The target is a Redoxin domain-containing protein from Chloroflexota.

Target sequence: MKRIFIGLTLFLTACTAATESAPTEKSMPIETEQPQINASLPDLGAAPELTNDTWLNVDAPLRLADLRGKVVIIDMWTFGCINCQHVIPSLKEWDQTYRDQGLVIIGNHYPEFSYEADLDNLKARVLDYGIEYAVAQDNNGKTWRAYDNHYWPTLYLIDKQGHIRYIHIGEGRYEETESAIQALLAEPYSNQ

Starting minibinder: MTPREFAAEYSEREEDEDALDVYLDAAEEEGYDDERLAGMLRRRNAQLTDEEIELLVQYSRQR

All structures and binding effects described here are predicted by computation, not measured.

## Variant 1: Two aromatic rings

What does M40→Y/R42→W do to the starting binder, our first template?

Result: Predicted binding is far weaker. In binder helix 3, Y40 keeps methionine's packing against target E112 and F113 and adds W152, while W42 settles against target H150 and Y151. However, binder R44 loses its hydrogen bonds to target G80 and N83, and binder A26 leaves target Y115. The added bulk may disturb the neighboring fit.

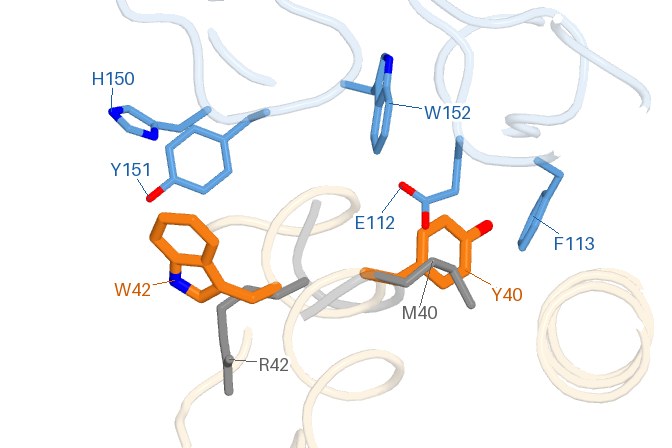
M40→Y/R42→W near target E112, F113 and H150 to W152, with old side chains gray, new ones orange and target residues blue. Dashes in these pictures mark polar contacts in a single prediction; some don't hold up in repeat predictions, and the text doesn't count them.

## Variant 2: An amide and a leucine

How does the conservative pair D16→N/M40→L fare?

Result: It ranks lower than the template. Binder loop position 16 trades packing on target I82 for a hydrogen bond to Q85. L40 still touches target E112 and F113, but binder E30 loses its hydrogen bonds to target S114, and binder Y32 stops packing against E112. Either mutation could be responsible.

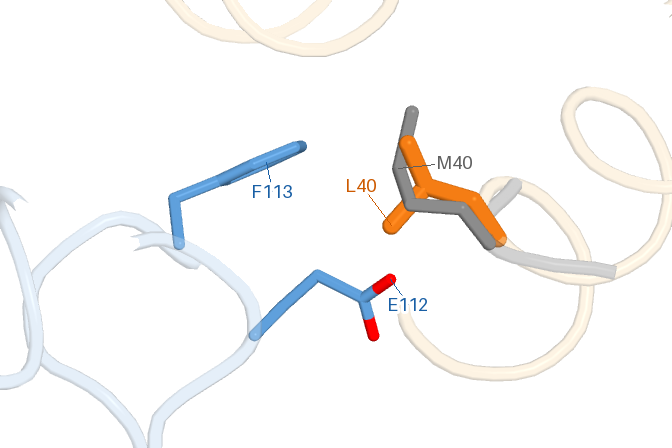
M40→L beside target E112 and F113.

## Variant 3: Valine in helix 3

What happens when R43→V replaces a long, charged side chain with a compact nonpolar one?

Result: The variant is predicted to bind more tightly and becomes the template. Valine gives up the salt bridge to target E112, keeps the backbone hydrogen bond and packing with W152, and also reaches W144. Binder Y23 now hydrogen-bonds to target E112, and binder M40 touches W152. These gains may outweigh the missing charge pair.

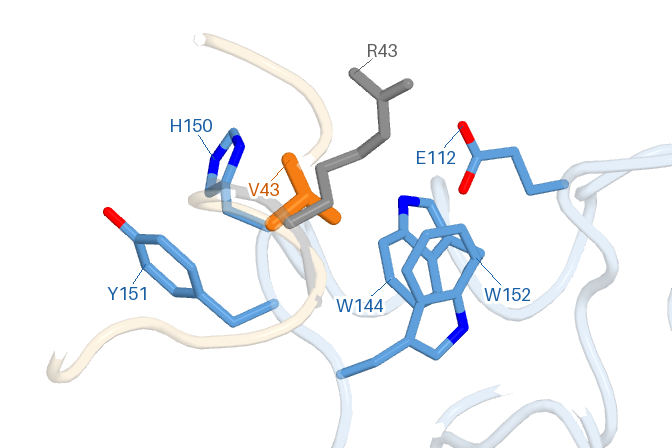
R43→V among target E112, W144, H150, Y151 and W152.

## Variant 4: Two histidines and an isoleucine

How does the new template respond to E14→H/D16→H/Y32→I?

Result: The combination ranks far lower, with no reliable binding position. In the template, binder E14 and D16 rest against target I82, while binder Y32 hydrogen-bonds to target E112 and packs against E112 and F113. Both patches are altered at once, so their effects cannot be separated.

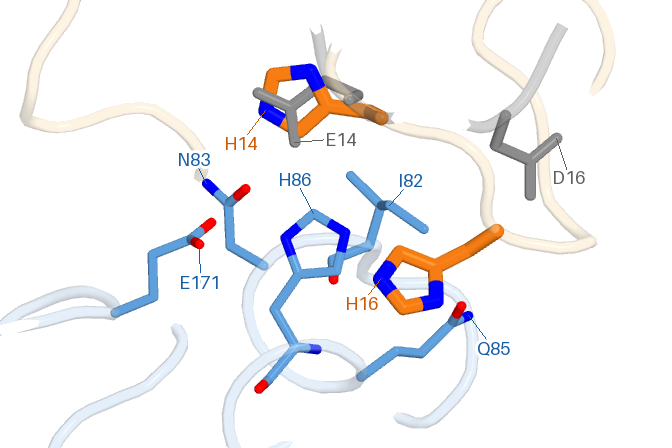
E14→H/D16→H overlaid on the template's pose, near target I82, N83, Q85, H86 and E171.

## Variant 5: Two lysines and a histidine

What is the effect of A26→K/Y32→H/R44→K?

Result: It is predicted to be strongly deleterious, and the binder's placement becomes uncertain. Template residues A26 and Y32 touch target F113, while binder R44 forms salt bridges with target E112 and E116. Lysine keeps arginine's charge but lacks its flat, hydrogen-bonding guanidinium group, one possible cause among the three changes.

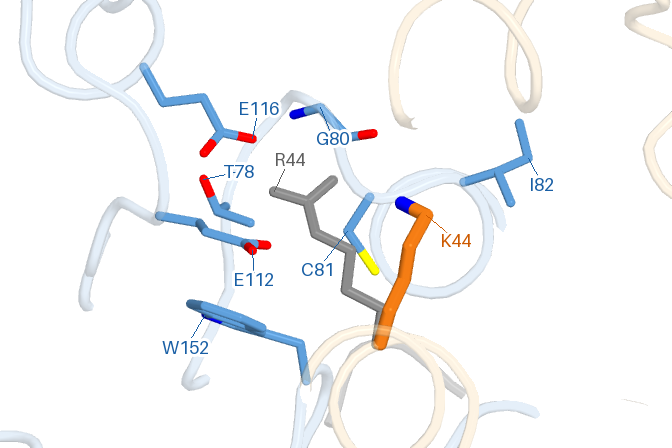
R44→K overlaid on the template's pose, near target G80, C81, E112, E116 and W152.

## Variant 6: Valine in helix 2

Does the small enlargement A19→V matter?

Result: It is expected to hurt considerably. Neither alanine nor valine at this binder position makes a consistent contact with the target, so the contacts leave the drop unexplained.

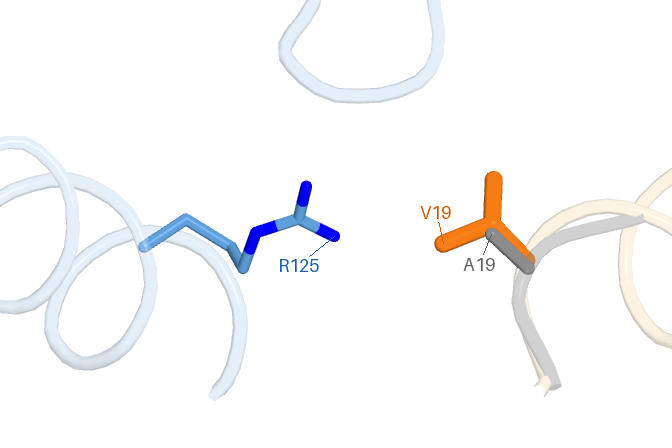
A19→V and target R125, with the old binder overlaid on the new pose.

## Variant 7: Valine with two loop changes

What if the same valine comes as part of A19→V/A46→P/Q47→E?

Result: Predicted binding is stronger, and all three mutations join V43 in the template. Binder V19 now packs against target I82, which binder D16 leaves. In the loop after helix 3, P46 extends alanine's contact with target Y151 to I169, and E47 hydrogen-bonds to target N83.

Proline may stiffen the loop while covering more nonpolar surface, though its contribution is not isolated. Since A19→V alone ranks far lower, one or both loop mutations appear to make the difference.

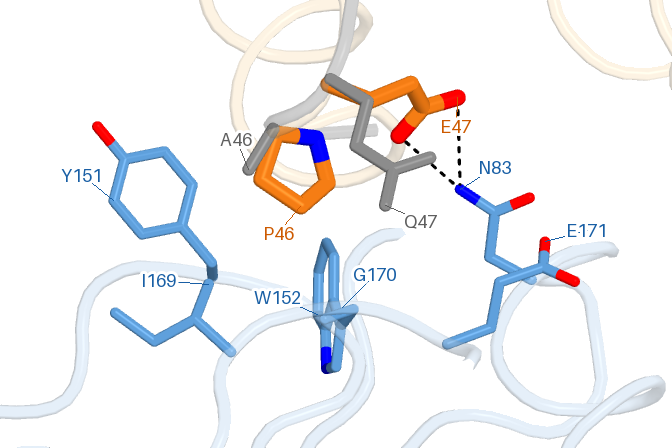
A46→P/Q47→E near target N83, Y151, W152 and I169 to E171.

## Variant 8: A charge reversal

What does R4→E do in binder helix 1?

Result: The variant ranks far lower and has no dependable docked arrangement. R4 has no stable target contact, so the interface offers no direct explanation. An effect on the binder's fold or overall charge is possible.

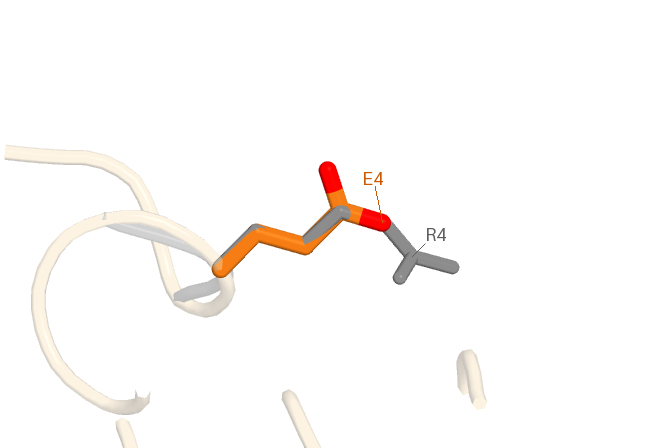
R4→E overlaid on the template's pose, with no target residue close enough to draw.

## Variant 9: Leucine at position 32

How does Y32→L, tried alone, affect this binder loop's grip?

Result: Binding is predicted to be much weaker, with no trustworthy model of the complex. Leucine is hydrophobic, but it cannot reproduce tyrosine's side-chain hydrogen bonding or flat ring. The site formed by target E112 and F113 seems to need more than a greasy side chain.

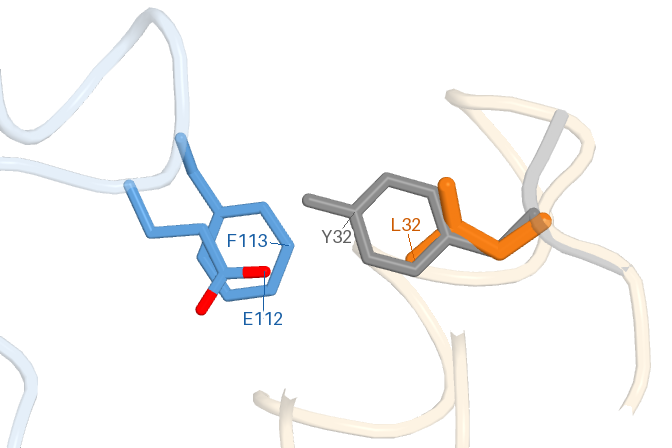
Y32→L overlaid on the template's pose, beside target E112 and F113.

## Variant 10: Aspartate at position 32

And what about a polar replacement, Y32→D?

Result: This also ranks far lower, again without a settled binding position. Aspartate removes the ring and would put negative charge near target E112. Together, the two substitutions suggest that tyrosine's combination of aromatic surface and hydroxyl matters.

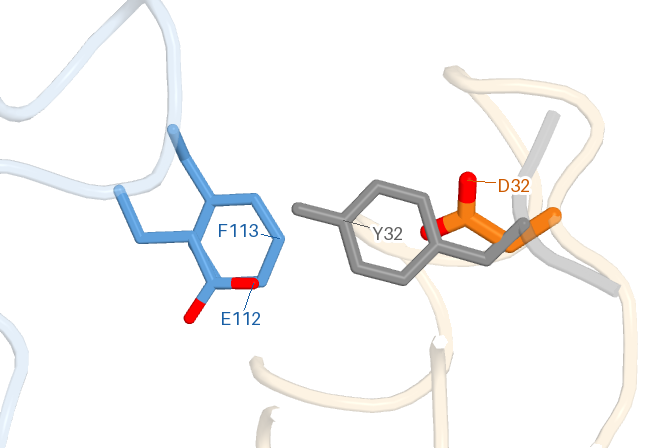
Y32→D overlaid on the template's pose, beside target E112 and F113.

## Variant 11: Serine at position 47

What follows from shortening a binder loop residue with E47→S?

Result: The mutation is expected to hurt substantially. The hydrogen bond to target N83 disappears, the binder shifts, and its E14 and V19 both lose their packing against target I82. Glutamate's reach may help hold this template in place.

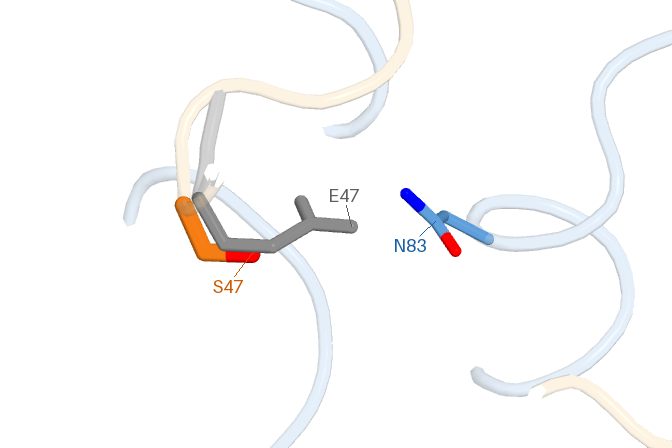
E47→S beside target N83.

## Variant 12: A longer amide

How does one extra methylene, N45→Q, play out in the same loop?

Result: The variant is predicted to bind more weakly. Asparagine only grazes target N83, whereas glutamine packs against it and forms a hydrogen bond. Binder V19 also gains contact with target G80. But binder R44 loses its backbone hydrogen bond to N83, and binder E14 leaves target I82, so the new contacts may displace more useful ones.

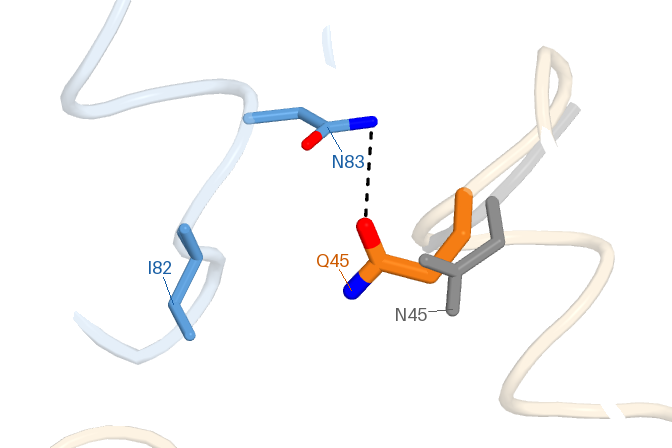
N45→Q beside target I82 and N83.

## Variant 13: Isoleucine in helix 1

Binder E14 lies near another acid, target E171, so what does E14→I do?

Result: Predicted binding is far weaker. Isoleucine removes the like-charge pairing and packs against target I82, Q85 and H86, but the backbone hydrogen bond to H86 is gone. Its branched side chain may change how the helix sits, at a cost greater than any relief from repulsion.

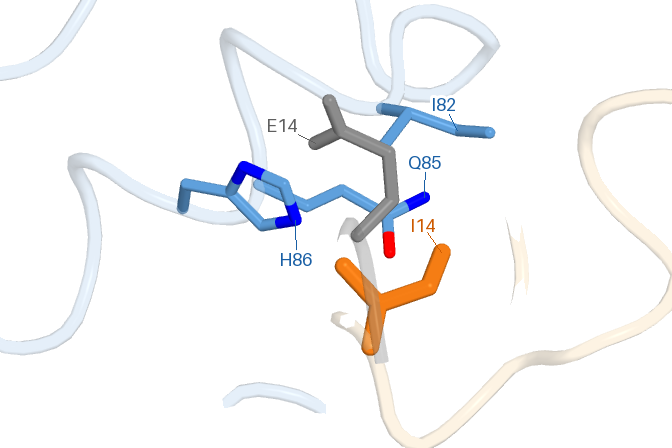
E14→I near target I82, Q85 and H86, with the old binder overlaid on the new pose.

## Variant 14: Two shorter residues

What comes of trimming a carbon from each of two positions with A27→G/E47→D?

Result: The pair ranks far lower, and the binder cannot be placed with confidence. Binder A27 only brushes target F113, but glycine could loosen helix 2. Aspartate keeps the charge at position 47 yet may fall short of target N83. Neither explanation is tested separately.

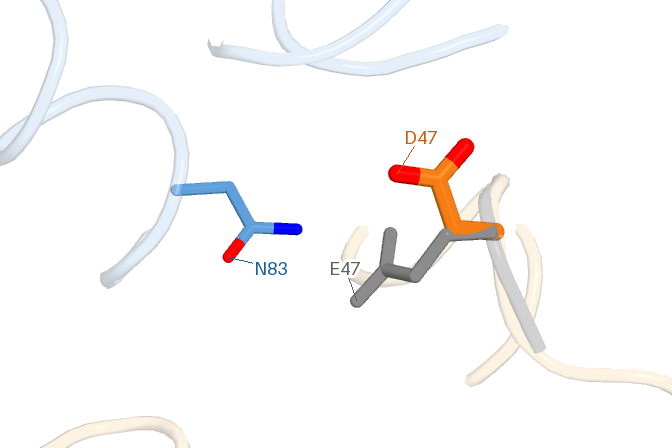
E47→D overlaid on the template's pose, beside target N83.

## Variant 15: Changes in helices 1 and 3

Where does Y10→L/E14→M/R44→K rank?

Result: It ranks far lower, with no convincing bound arrangement. Binder Y10 scarcely meets target I82, but E14 engages target I82 and H86, and R44 links target E112, F113, E116 and W152. Both variants containing R44→K fare poorly, although each carries other mutations that could account for it.

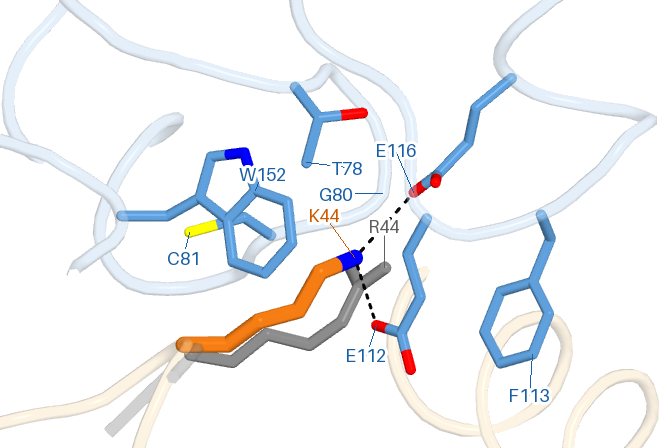
R44→K among target T78, G80, C81, E112, F113, E116 and W152.

## Variant 16: A glycine and an arginine

What happens with E15→G/V43→R, which restores the starting residue at position 43?

Result: The pair is predicted to be beneficial and becomes the template. R43 regains its salt bridge to target E112 and keeps the W152 contacts, while giving up W144. Binder R44 loses its own bridge to E112 and gains packing on target C81, and binder E47 no longer hydrogen-bonds to target N83.

Binder loop position 15 has no lasting target contact before or after, so glycine might act through flexibility or charge removal. Valine outranks arginine in variant 3, which suggests that either G15 supplies the gain or the preference at 43 depends on its surroundings.

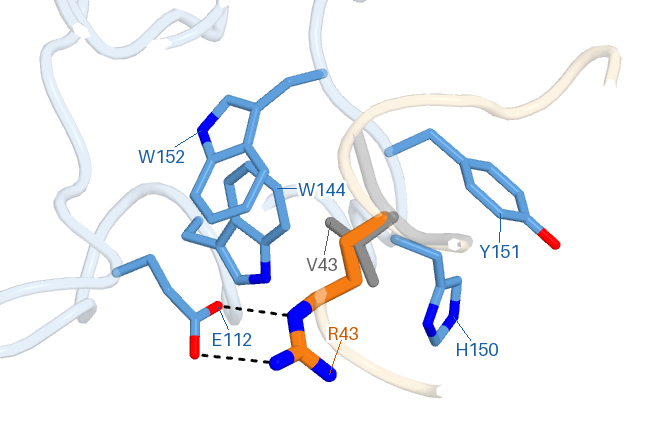
V43→R among target E112, W144, H150, Y151 and W152.

## Variant 17: Lysine at position 40

What does M40→K do by placing a positive charge near target E112?

Result: Predicted binding is weaker. Lysine touches E112 without forming a salt bridge and loses methionine's packing on target F113. Binder Y23 also lets go of target C81 and I82, and binder E30 loses its hydrogen bond to the backbone of target S114. New packing elsewhere, on target I82, H86 and Y115, apparently does not compensate.

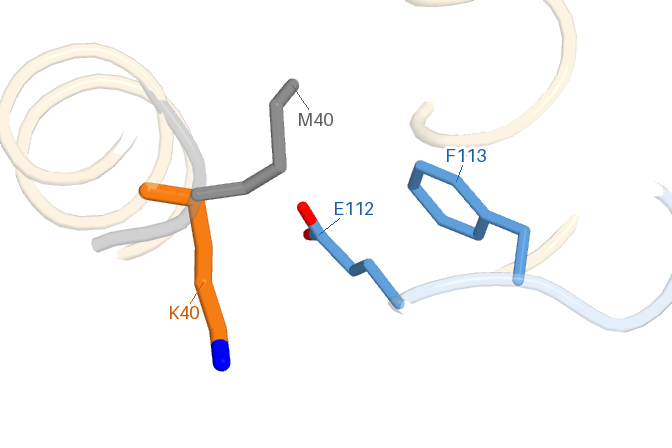
M40→K beside target E112 and F113.

## The final design

Variant 16 is the best overall and ranks far higher than the start. It carries E15→G/A19→V/A46→P/Q47→E, with position 43 back to arginine, and its interface is predicted with confidence.

Final sequence: MTPREFAAEYSEREGDEDVLDVYLDAAEEEGYDDERLAGMLRRRNPELTDEEIELLVQYSRQR

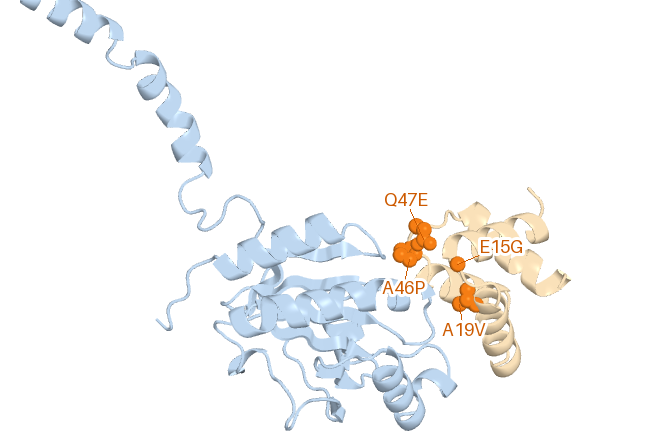
The final complex, with the target pale blue, the binder pale orange and side chains that differ from the start as orange spheres.

## What this target wants

The predictions favor a binder that surrounds target F113 while offering polar partners to its neighbors. Binder A26, A27, E30, Y32 and M40 cover that ring. E30 hydrogen-bonds to target S114 and Y32 to target E112. Single mutations support tyrosine over leucine or aspartate at 32, and methionine over lysine at 40.

Binder R43 and R44 pair with target E112 and E116 and pack against W152. Position 43 can also take valine, which preserves the backbone hydrogen bond to W152. Nearby, binder P46 supplies nonpolar surface for target Y151 and I169. Around target C81, I82 and H86, the favored set is binder E14, Y23 and V19, the last only alongside P46 and E47.

The predictions argue against paired bulky aromatics at binder positions 40 and 42, isoleucine at 14, glutamine at 45, shortening E47, and reversing the charge at 4. Above all, they favor preserving the backbone hydrogen bonds to target N83 and H86, since variants that add packing while losing those bonds repeatedly rank lower.